Side-chain replacements in a minibinder against a bacterial polyketide cyclase

The starting design is a 90-residue minibinder that lays its third and fourth helices against a bacterial polyketide cyclase. All structures and outcomes here are computed predictions, plausible but not verified by measurement.

Target sequence: MNTRELTKAVIDGIMAGKILETFDRYYADEVVMSENGVNPRVGKATNRTYEEQFVNNVQFHGATVGRVLVDGDHSAVEWTFDLTPRGGSRVTQRQVAVQTWKNGKIVREDFYHG

Starting design: SEEELERKIEEVLKLAKELFSEKNYKEFKKLLEEVKALESESFAEAVEVALEFLKAAKKGKYKSTEETAFFLIDFLRLAKKSYEEEKRRQ

Structure prediction before any mutation:
Amino acid sequence: MNTRELTKAVIDGIMAGKILETFDRYYADEVVMSENGVNPRVGKATNRTYEEQFVNNVQFHGATVGRVLVDGDHSAVEWTFDLTPRGGSRVTQRQVAVQTWKNGKIVREDFYHG
Amino acid sequence: SEEELERKIEEVLKLAKELFSEKNYKEFKKLLEEVKALESESFAEAVEVALEFLKAAKKGKYKSTEETAFFLIDFLRLAKKSYEEEKRRQ
Repeated sequence: MNTRELTKAVIDGIMAGKILETFDRYYADEVVMSENGVNPRVGKATNRTYEEQFVNNVQFHGATVGRVLVDGDHSAVEWTFDLTPRGGSRVTQRQVAVQTWKNGKIVREDFYHG
Repeated sequence: SEEELERKIEEVLKLAKELFSEKNYKEFKKLLEEVKALESESFAEAVEVALEFLKAAKKGKYKSTEETAFFLIDFLRLAKKSYEEEKRRQ
């Protein structure tokens, strides 16, 4: 699969609410992930724990996708998430997720949101 | 009760100070104070989430205490956003 096809597969998984399955399938063992350019989380195990914590403490109501940009081994996805955190109320979170791909897996993902 | 909530906030800050680096503790504390200041009725549950995670971290459940700090900081940012939306709807 090329980078555009791989990016669509990740989008489809997230849109279907298959967050952990999508993470397990498309993310590399050495993946590094960060929020707003700070506190990088290194490795699939650490990042899976982070994903589990969010899935267990943030209710996912749905998502929509805006622009999808692909250039070489890089992709960027505009997300609008509809969420309710435990200890909060329903909120719309807009973010851009930027991925670097290697050998069919995400090796870096950076989220930017307000 | 308000007294019970304040005791839980004190426990959260004590555990965070014990477990987090100085940098992460300062950011966590600042963010918790900002979230509290929004006066959401949901704040008590956000404190419960923080307390649950900090107690689990102290028992060694997580790979590192830094992992707990990153999650709680990001979680409180989301809670803050939700409380700001609450205020706009009122």

Binder F71, F75 and L78 cover a largely nonpolar target patch that includes F54, V58 and P85. On one side, binder D74 pairs with target R41. On the other, both helices meet the target loop from R86 to R90. Each trial makes replacements in the reference, the best design so far, which is initially the starting design.

Problem 1. Binder S42 touches target G87, and binder E86 hydrogen-bonds to target S89. Binder D74 forms a salt bridge with target R41 and a hydrogen bond with Y50, beside E35 and F54. Is S42→L with D74→V and E86→Q neutral for binding?

Solution. No, it is predicted to be very detrimental, and no reliable pose emerges. Valine cannot keep aspartate's polar bonds, a plausible cause, although the other replacements may contribute.

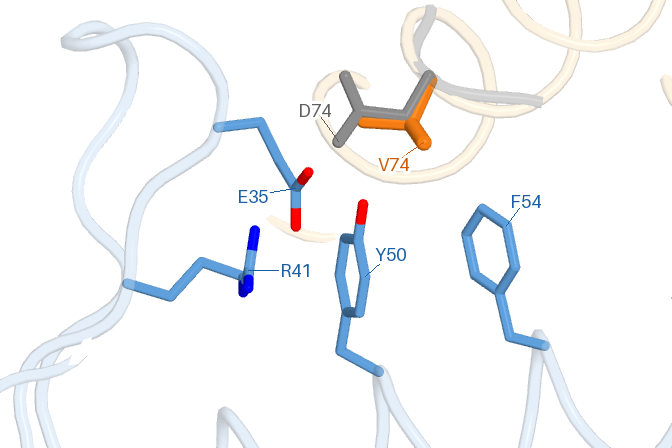
D74→V overlaid on the reference pose, with the old side chain gray, the new one orange, and target E35, R41, Y50 and F54 blue. Here and below, any dashes link polar atoms that lie close in one sampled model; some don't hold up in repeat predictions, and the text doesn't count them.

Problem 2. Binder V49 rests on target R86, binder D74 links target R41 and Y50, and binder R89 hydrogen-bonds to the backbone of target R90. True or false: V49→A, D74→L and R89→K together would boost predicted affinity.

Solution. False; predicted affinity falls sharply, and the binder's placement is uncertain. Leucine removes a like charge near target E35, but that relief probably cannot repay a lost salt bridge. Its effect is not isolated.

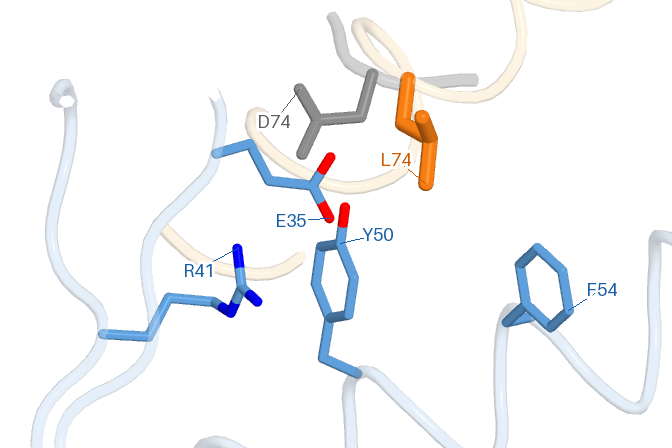
D74→L with target E35, R41, Y50 and F54.

Problem 3. Binder Y83 lies against target G87 and G88, hydrogen-bonding to the G87 backbone. Is the Y83→F variant predicted to be the better binder?

Solution. No, it is predicted to be far worse, with no dependable pose. Only the hydroxyl is removed, which suggests that its bond to the exposed backbone of this glycine-rich loop helps seat the reference.

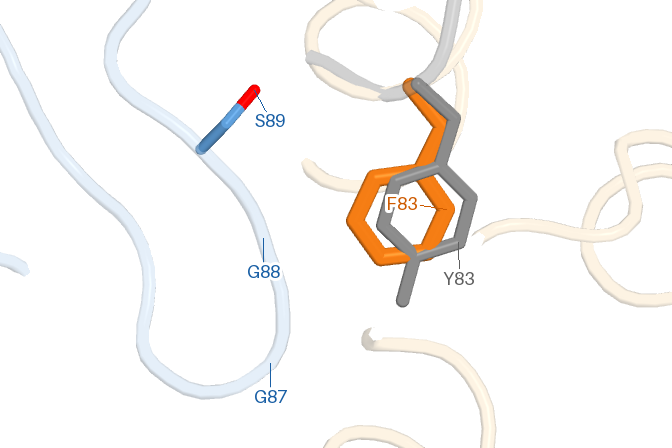
Y83→F overlaid on the reference pose, beside target G87, G88 and S89.

Problem 4. Binder A46 grazes target G87, binder F70 leans on target N39, and binder D74 bonds to target R41 and Y50. Estimate whether A46→L, F70→H and D74→I together improve, impair or maintain binding.

Solution. They are expected to impair it severely, and the model settles on no clear arrangement. Another nonpolar residue at position 74 fares badly, consistent with a need for aspartate's bonds, though it again comes with other replacements.

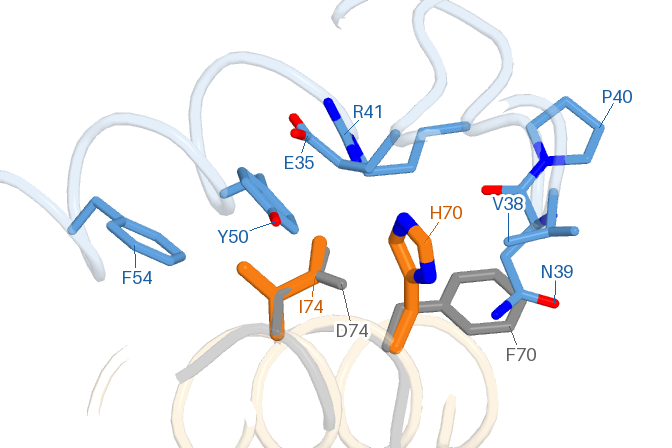
D74→I and F70→H overlaid on the reference pose, with target E35, V38, N39, P40, R41, Y50 and F54.

Problem 5. Binder E45 forms a salt bridge with target R86, while binder S82 and Y83 hydrogen-bond to the target backbone at S89 and G87, respectively. Is combining E45→D, S82→N and Y83→K neutral for binding?

Solution. No, the computed effect is strongly detrimental, leaving no trustworthy pose. All three alter the reach of a polar group, so the fit to the target loop may fail in several places.

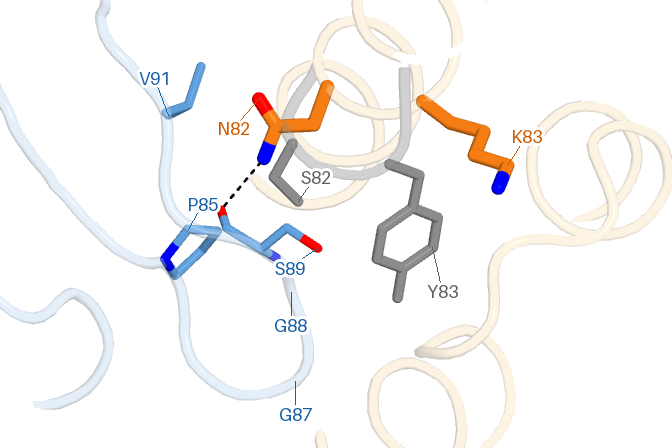
S82→N and Y83→K with target P85, G87, G88, S89 and V91.

Problem 6. The ring of binder F70 sits against target N39. True or false: F70→Q would raise predicted affinity.

Solution. False; modelled affinity drops steeply, and the binder cannot be placed with confidence. Glutamine suits this position poorly here, but the ring's modest contact does not explain so large a loss.

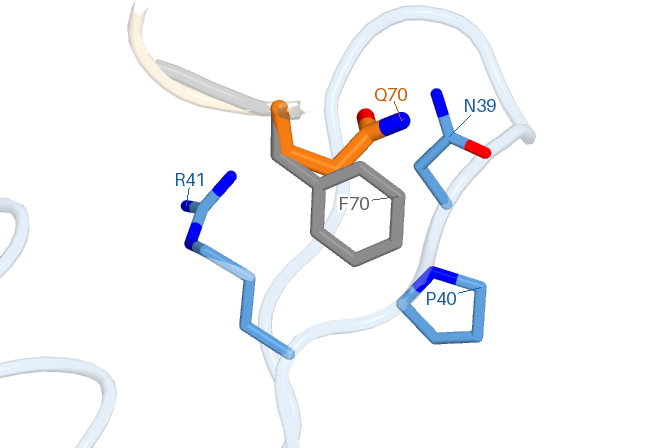
F70→Q overlaid on the reference pose, near target N39, P40 and R41.

Problem 7. Binder F71 contacts target Q53 and F54, binder E85 brushes target V91, and binder R89 bonds to the backbone of target R90. Is the variant with F71→Y, E85→K and R89→V predicted to bind better?

Solution. No, it is predicted to be much worse. Binder Y71 adds contact with target N57, and binder K85 takes over the backbone bond as V89 disengages. However, binder F75 loses target N57, V58 and P85. The added hydroxyl may disturb this neighbouring packing, though no replacement can be singled out.

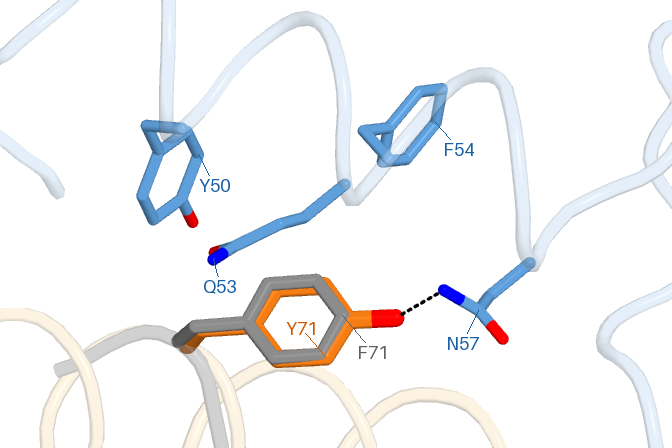
F71→Y with target Y50, Q53, F54 and N57.

Problem 8. Binder E52 forms a salt bridge with target R86, binder F53 covers target Q53 and N57, and binder F70 meets target N39. Estimate whether E52→K, F53→A and F70→T together improve, impair or maintain binding.

Solution. They are predicted to roughly maintain it, so the reference stays. The salt bridge goes, binder A53 only skims target Q53, and binder F75 leaves target R86. In exchange, binder T70 meets target Y50, and binder V49 and F71 reach target N57. These changes may cancel, and neither the two rings nor this salt bridge appears indispensable.

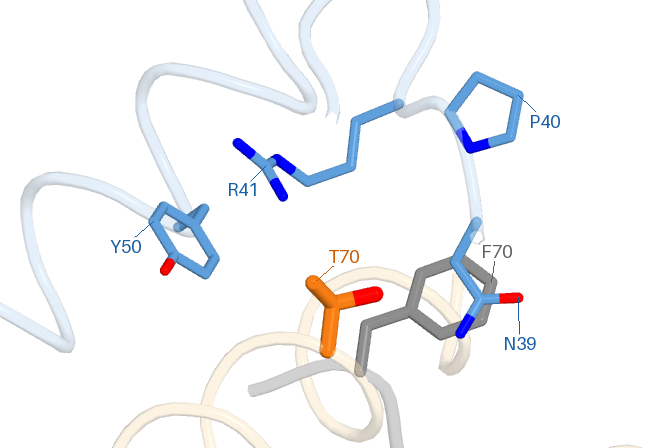
F70→T with target N39, P40, R41 and Y50.

Problem 9. Binder A79 lightly touches target P85 and G87. Is A79→W a neutral change as far as binding goes?

Solution. No, it is predicted to be highly detrimental, with no convincing pose. The helix runs close to the target loop here, probably leaving too little room for tryptophan.

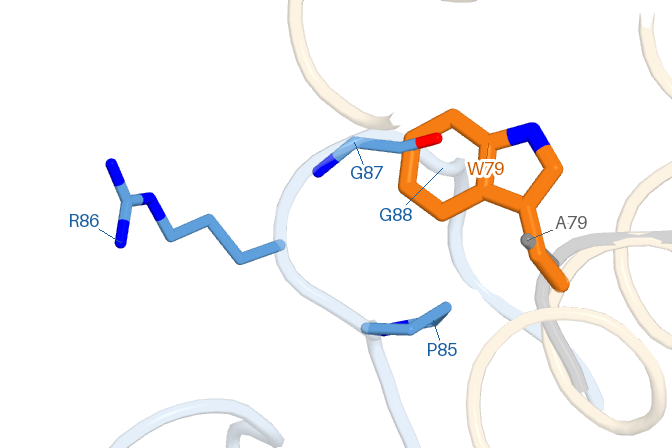
A79→W overlaid on the reference pose, with target P85, R86, G87 and G88.

Problem 10. Binder S42 touches target G87, binder K81 lies on target V91, and binder R89 bonds to the backbone of target R90. True or false: S42→Y, K81→Y and R89→Y together would boost predicted affinity.

Solution. True, predicted affinity rises greatly, and this variant becomes the reference. Binder Y42 spans target G87 to S89, while binder Y81 covers target V91, Q93 and G114. Binder Y89 makes no lasting contact, and binder E86 loses its hydrogen bond to target S89. Broader packing by the rings at 42 or 81 likely outweighs the lost bonds.

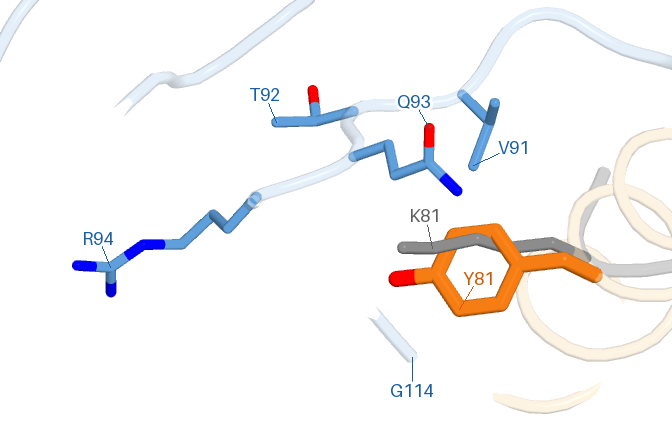
K81→Y with target V91, T92, Q93, R94 and G114.

Problem 11. Binder E45 now bonds to target R86 and the G87 backbone, binder L78 contacts target L83 and P85, and binder Y81 covers target V91, Q93 and G114. Is the variant with E45→W, L78→K and Y81→R predicted to bind better?

Solution. No, it is predicted to be far worse, and its placement is unresolved. Losing a salt bridge, pushing a charge into a nonpolar patch and removing a ring could each be responsible.

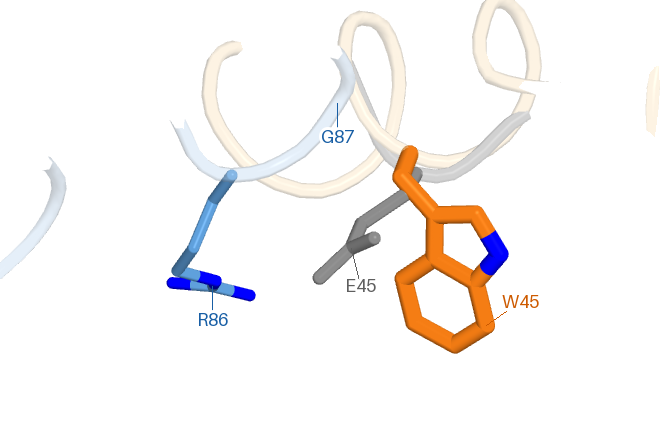
E45→W overlaid on the reference pose, beside target R86 and G87.

Problem 12. Binder Y81 lies across target V91, Q93 and G114. Estimate whether Y81→K alone improves, impairs or maintains binding.

Solution. It is expected to impair binding greatly, and no reliable pose remains. This reversal isolates position 81: the tyrosines at 42 and 89 cannot sustain the gain without it. A rigid, flat ring probably covers the target strand better than flexible lysine does.

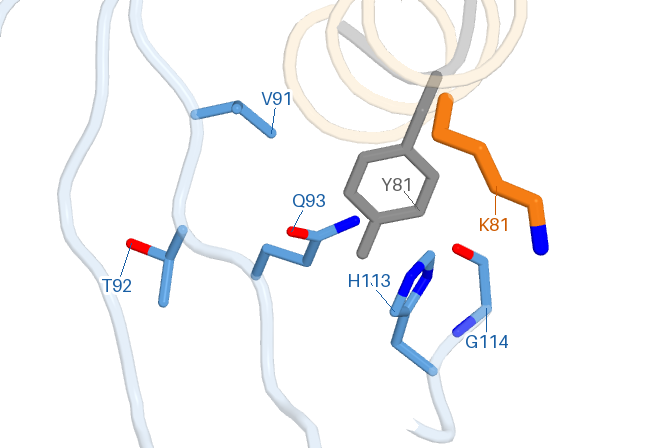
Y81→K overlaid on the reference pose, with target V91, T92, Q93, H113 and G114.

Problem 13. Binder K23 has no persistent target contact, binder A46 rests on target G87, and binder Y81 covers target V91, Q93 and G114. Is combining K23→E, A46→V and Y81→K neutral for binding?

Solution. No, it is modelled as very detrimental, without a settled pose. Losing Y81 could suffice to explain this, and the other replacements do not rescue it.

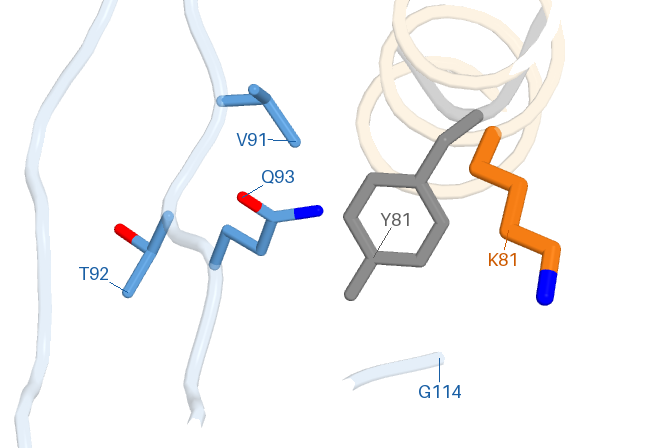
Y81→K overlaid on the reference pose, with target V91, T92, Q93 and G114.

Problem 14. Binder Y42 spans target G87 to S89, binder A46 meets target G87, and binder F70 touches target N39. True or false: Y42→G, A46→V and F70→Y together would raise predicted affinity.

Solution. False; computed affinity falls a long way, and the binder shifts. Its G42 now grazes target N36 to V38, its V46 target Y112, and its Y70 target R67. Binder D74 loses its salt bridge to target R41, and binder E45 its bond to the target G87 backbone. Extra bulk at 46 or 70 may dislodge the helices, though the causes are not separated.

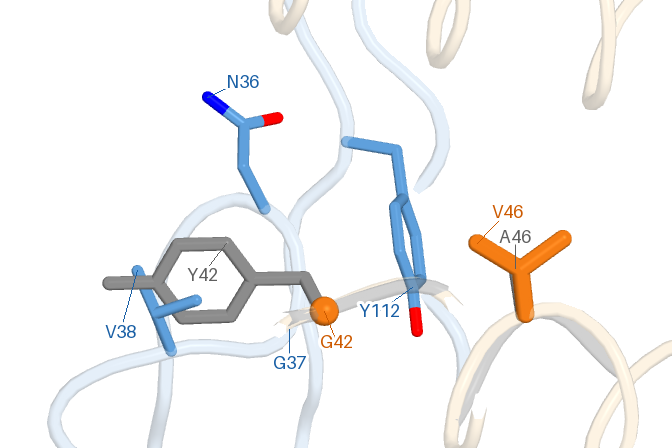
Y42→G and A46→V, with the reference binder overlaid on the new pose, near target N36, G37, V38 and Y112.

Problem 15. Binder Y42 lies along target G87 to S89, binder F53 covers target Q53 and N57, and binder Y89 has no stable partner. Is the variant with Y42→G, F53→N and Y89→R predicted to bind better?

Solution. Yes, it is predicted better and becomes the reference. Binder N53 and T68 hydrogen-bond to target Q53, and binder R89 regains the target R90 backbone. Binder V49 reaches target N57, and binder F70 target R41. Binder G42 only skims target G87, with which binder E45 loses its hydrogen bond and A46 its packing, while binder D74 eases off target E35. The new polar bonds plausibly drive the gain, and the ring at 42 appears dispensable.

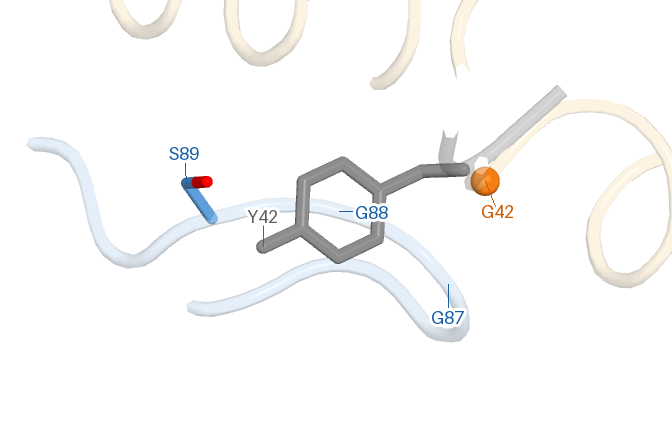
Y42→G with target G87, G88 and S89.

Problem 16. Binder E67 presses against target T46 and T49. Estimate whether E67→G improves, impairs or maintains binding.

Solution. It is predicted to improve binding and is carried forward. Binder G67 only brushes target T46, T49, Y50 and Q53. Nearby, binder S64 gains a hydrogen bond to target T46, binder Y62 meets target E52, and binder N53 settles against target Q53. Removing the side chain probably lets its neighbours approach the target helix.

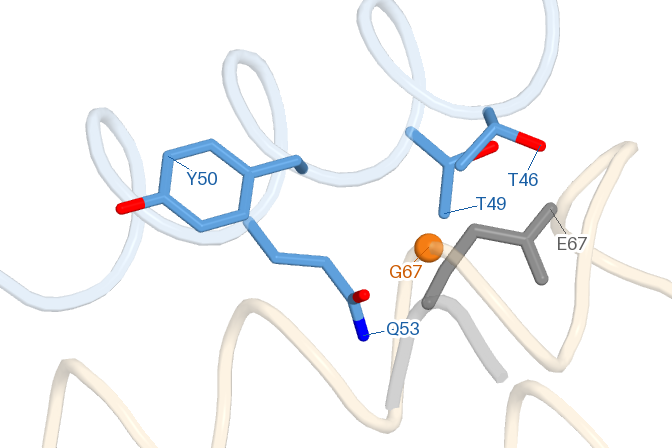
E67→G with target T46, T49, Y50 and Q53.

The best design overall carries S42→G, F53→N, E67→G and K81→Y. It is predicted to bind far better than the start, with a confidently modelled interface.

Final design: SEEELERKIEEVLKLAKELFSEKNYKEFKKLLEEVKALESEGFAEAVEVALENLKAAKKGKYKSTEGTAFFLIDFLRLAKYSYEEEKRRQ

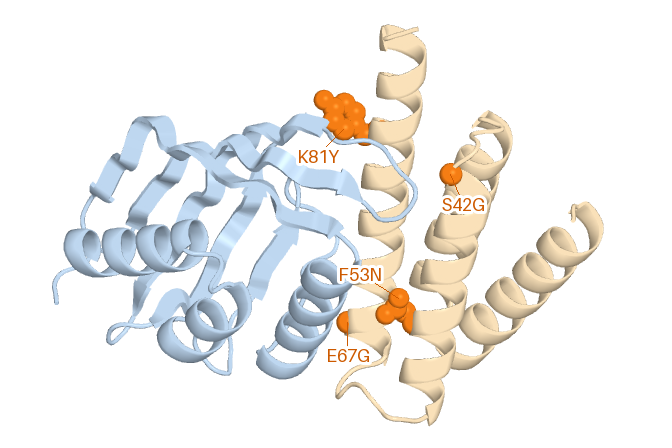
The final complex, with the target pale blue, the binder pale orange and side chains that differ from the start as orange spheres.

For this target, the predictions favor a nonpolar centre, with binder F71, F75 and L78 over target F54, V58 and P85. They also favor tyrosine at binder position 81 against target V91, and glycine at 67 facing the target helix, each supported by a single replacement.

Around that centre, they favor polar partners: binder D74 for target R41 and Y50, binder E45 for target R86, binder N53 for target Q53, and binder S82 and R89 for the target loop's backbone. That evidence comes from combined replacements. Tyrosine is preferred over phenylalanine at binder position 83, although its hydrogen bond is absent from the final model.

The predictions argue against tryptophan at binder position 79, glutamine at 70 and lysine at 81. Less directly, they disfavor nonpolar residues at 74, a charge at 78 and added bulk at 46.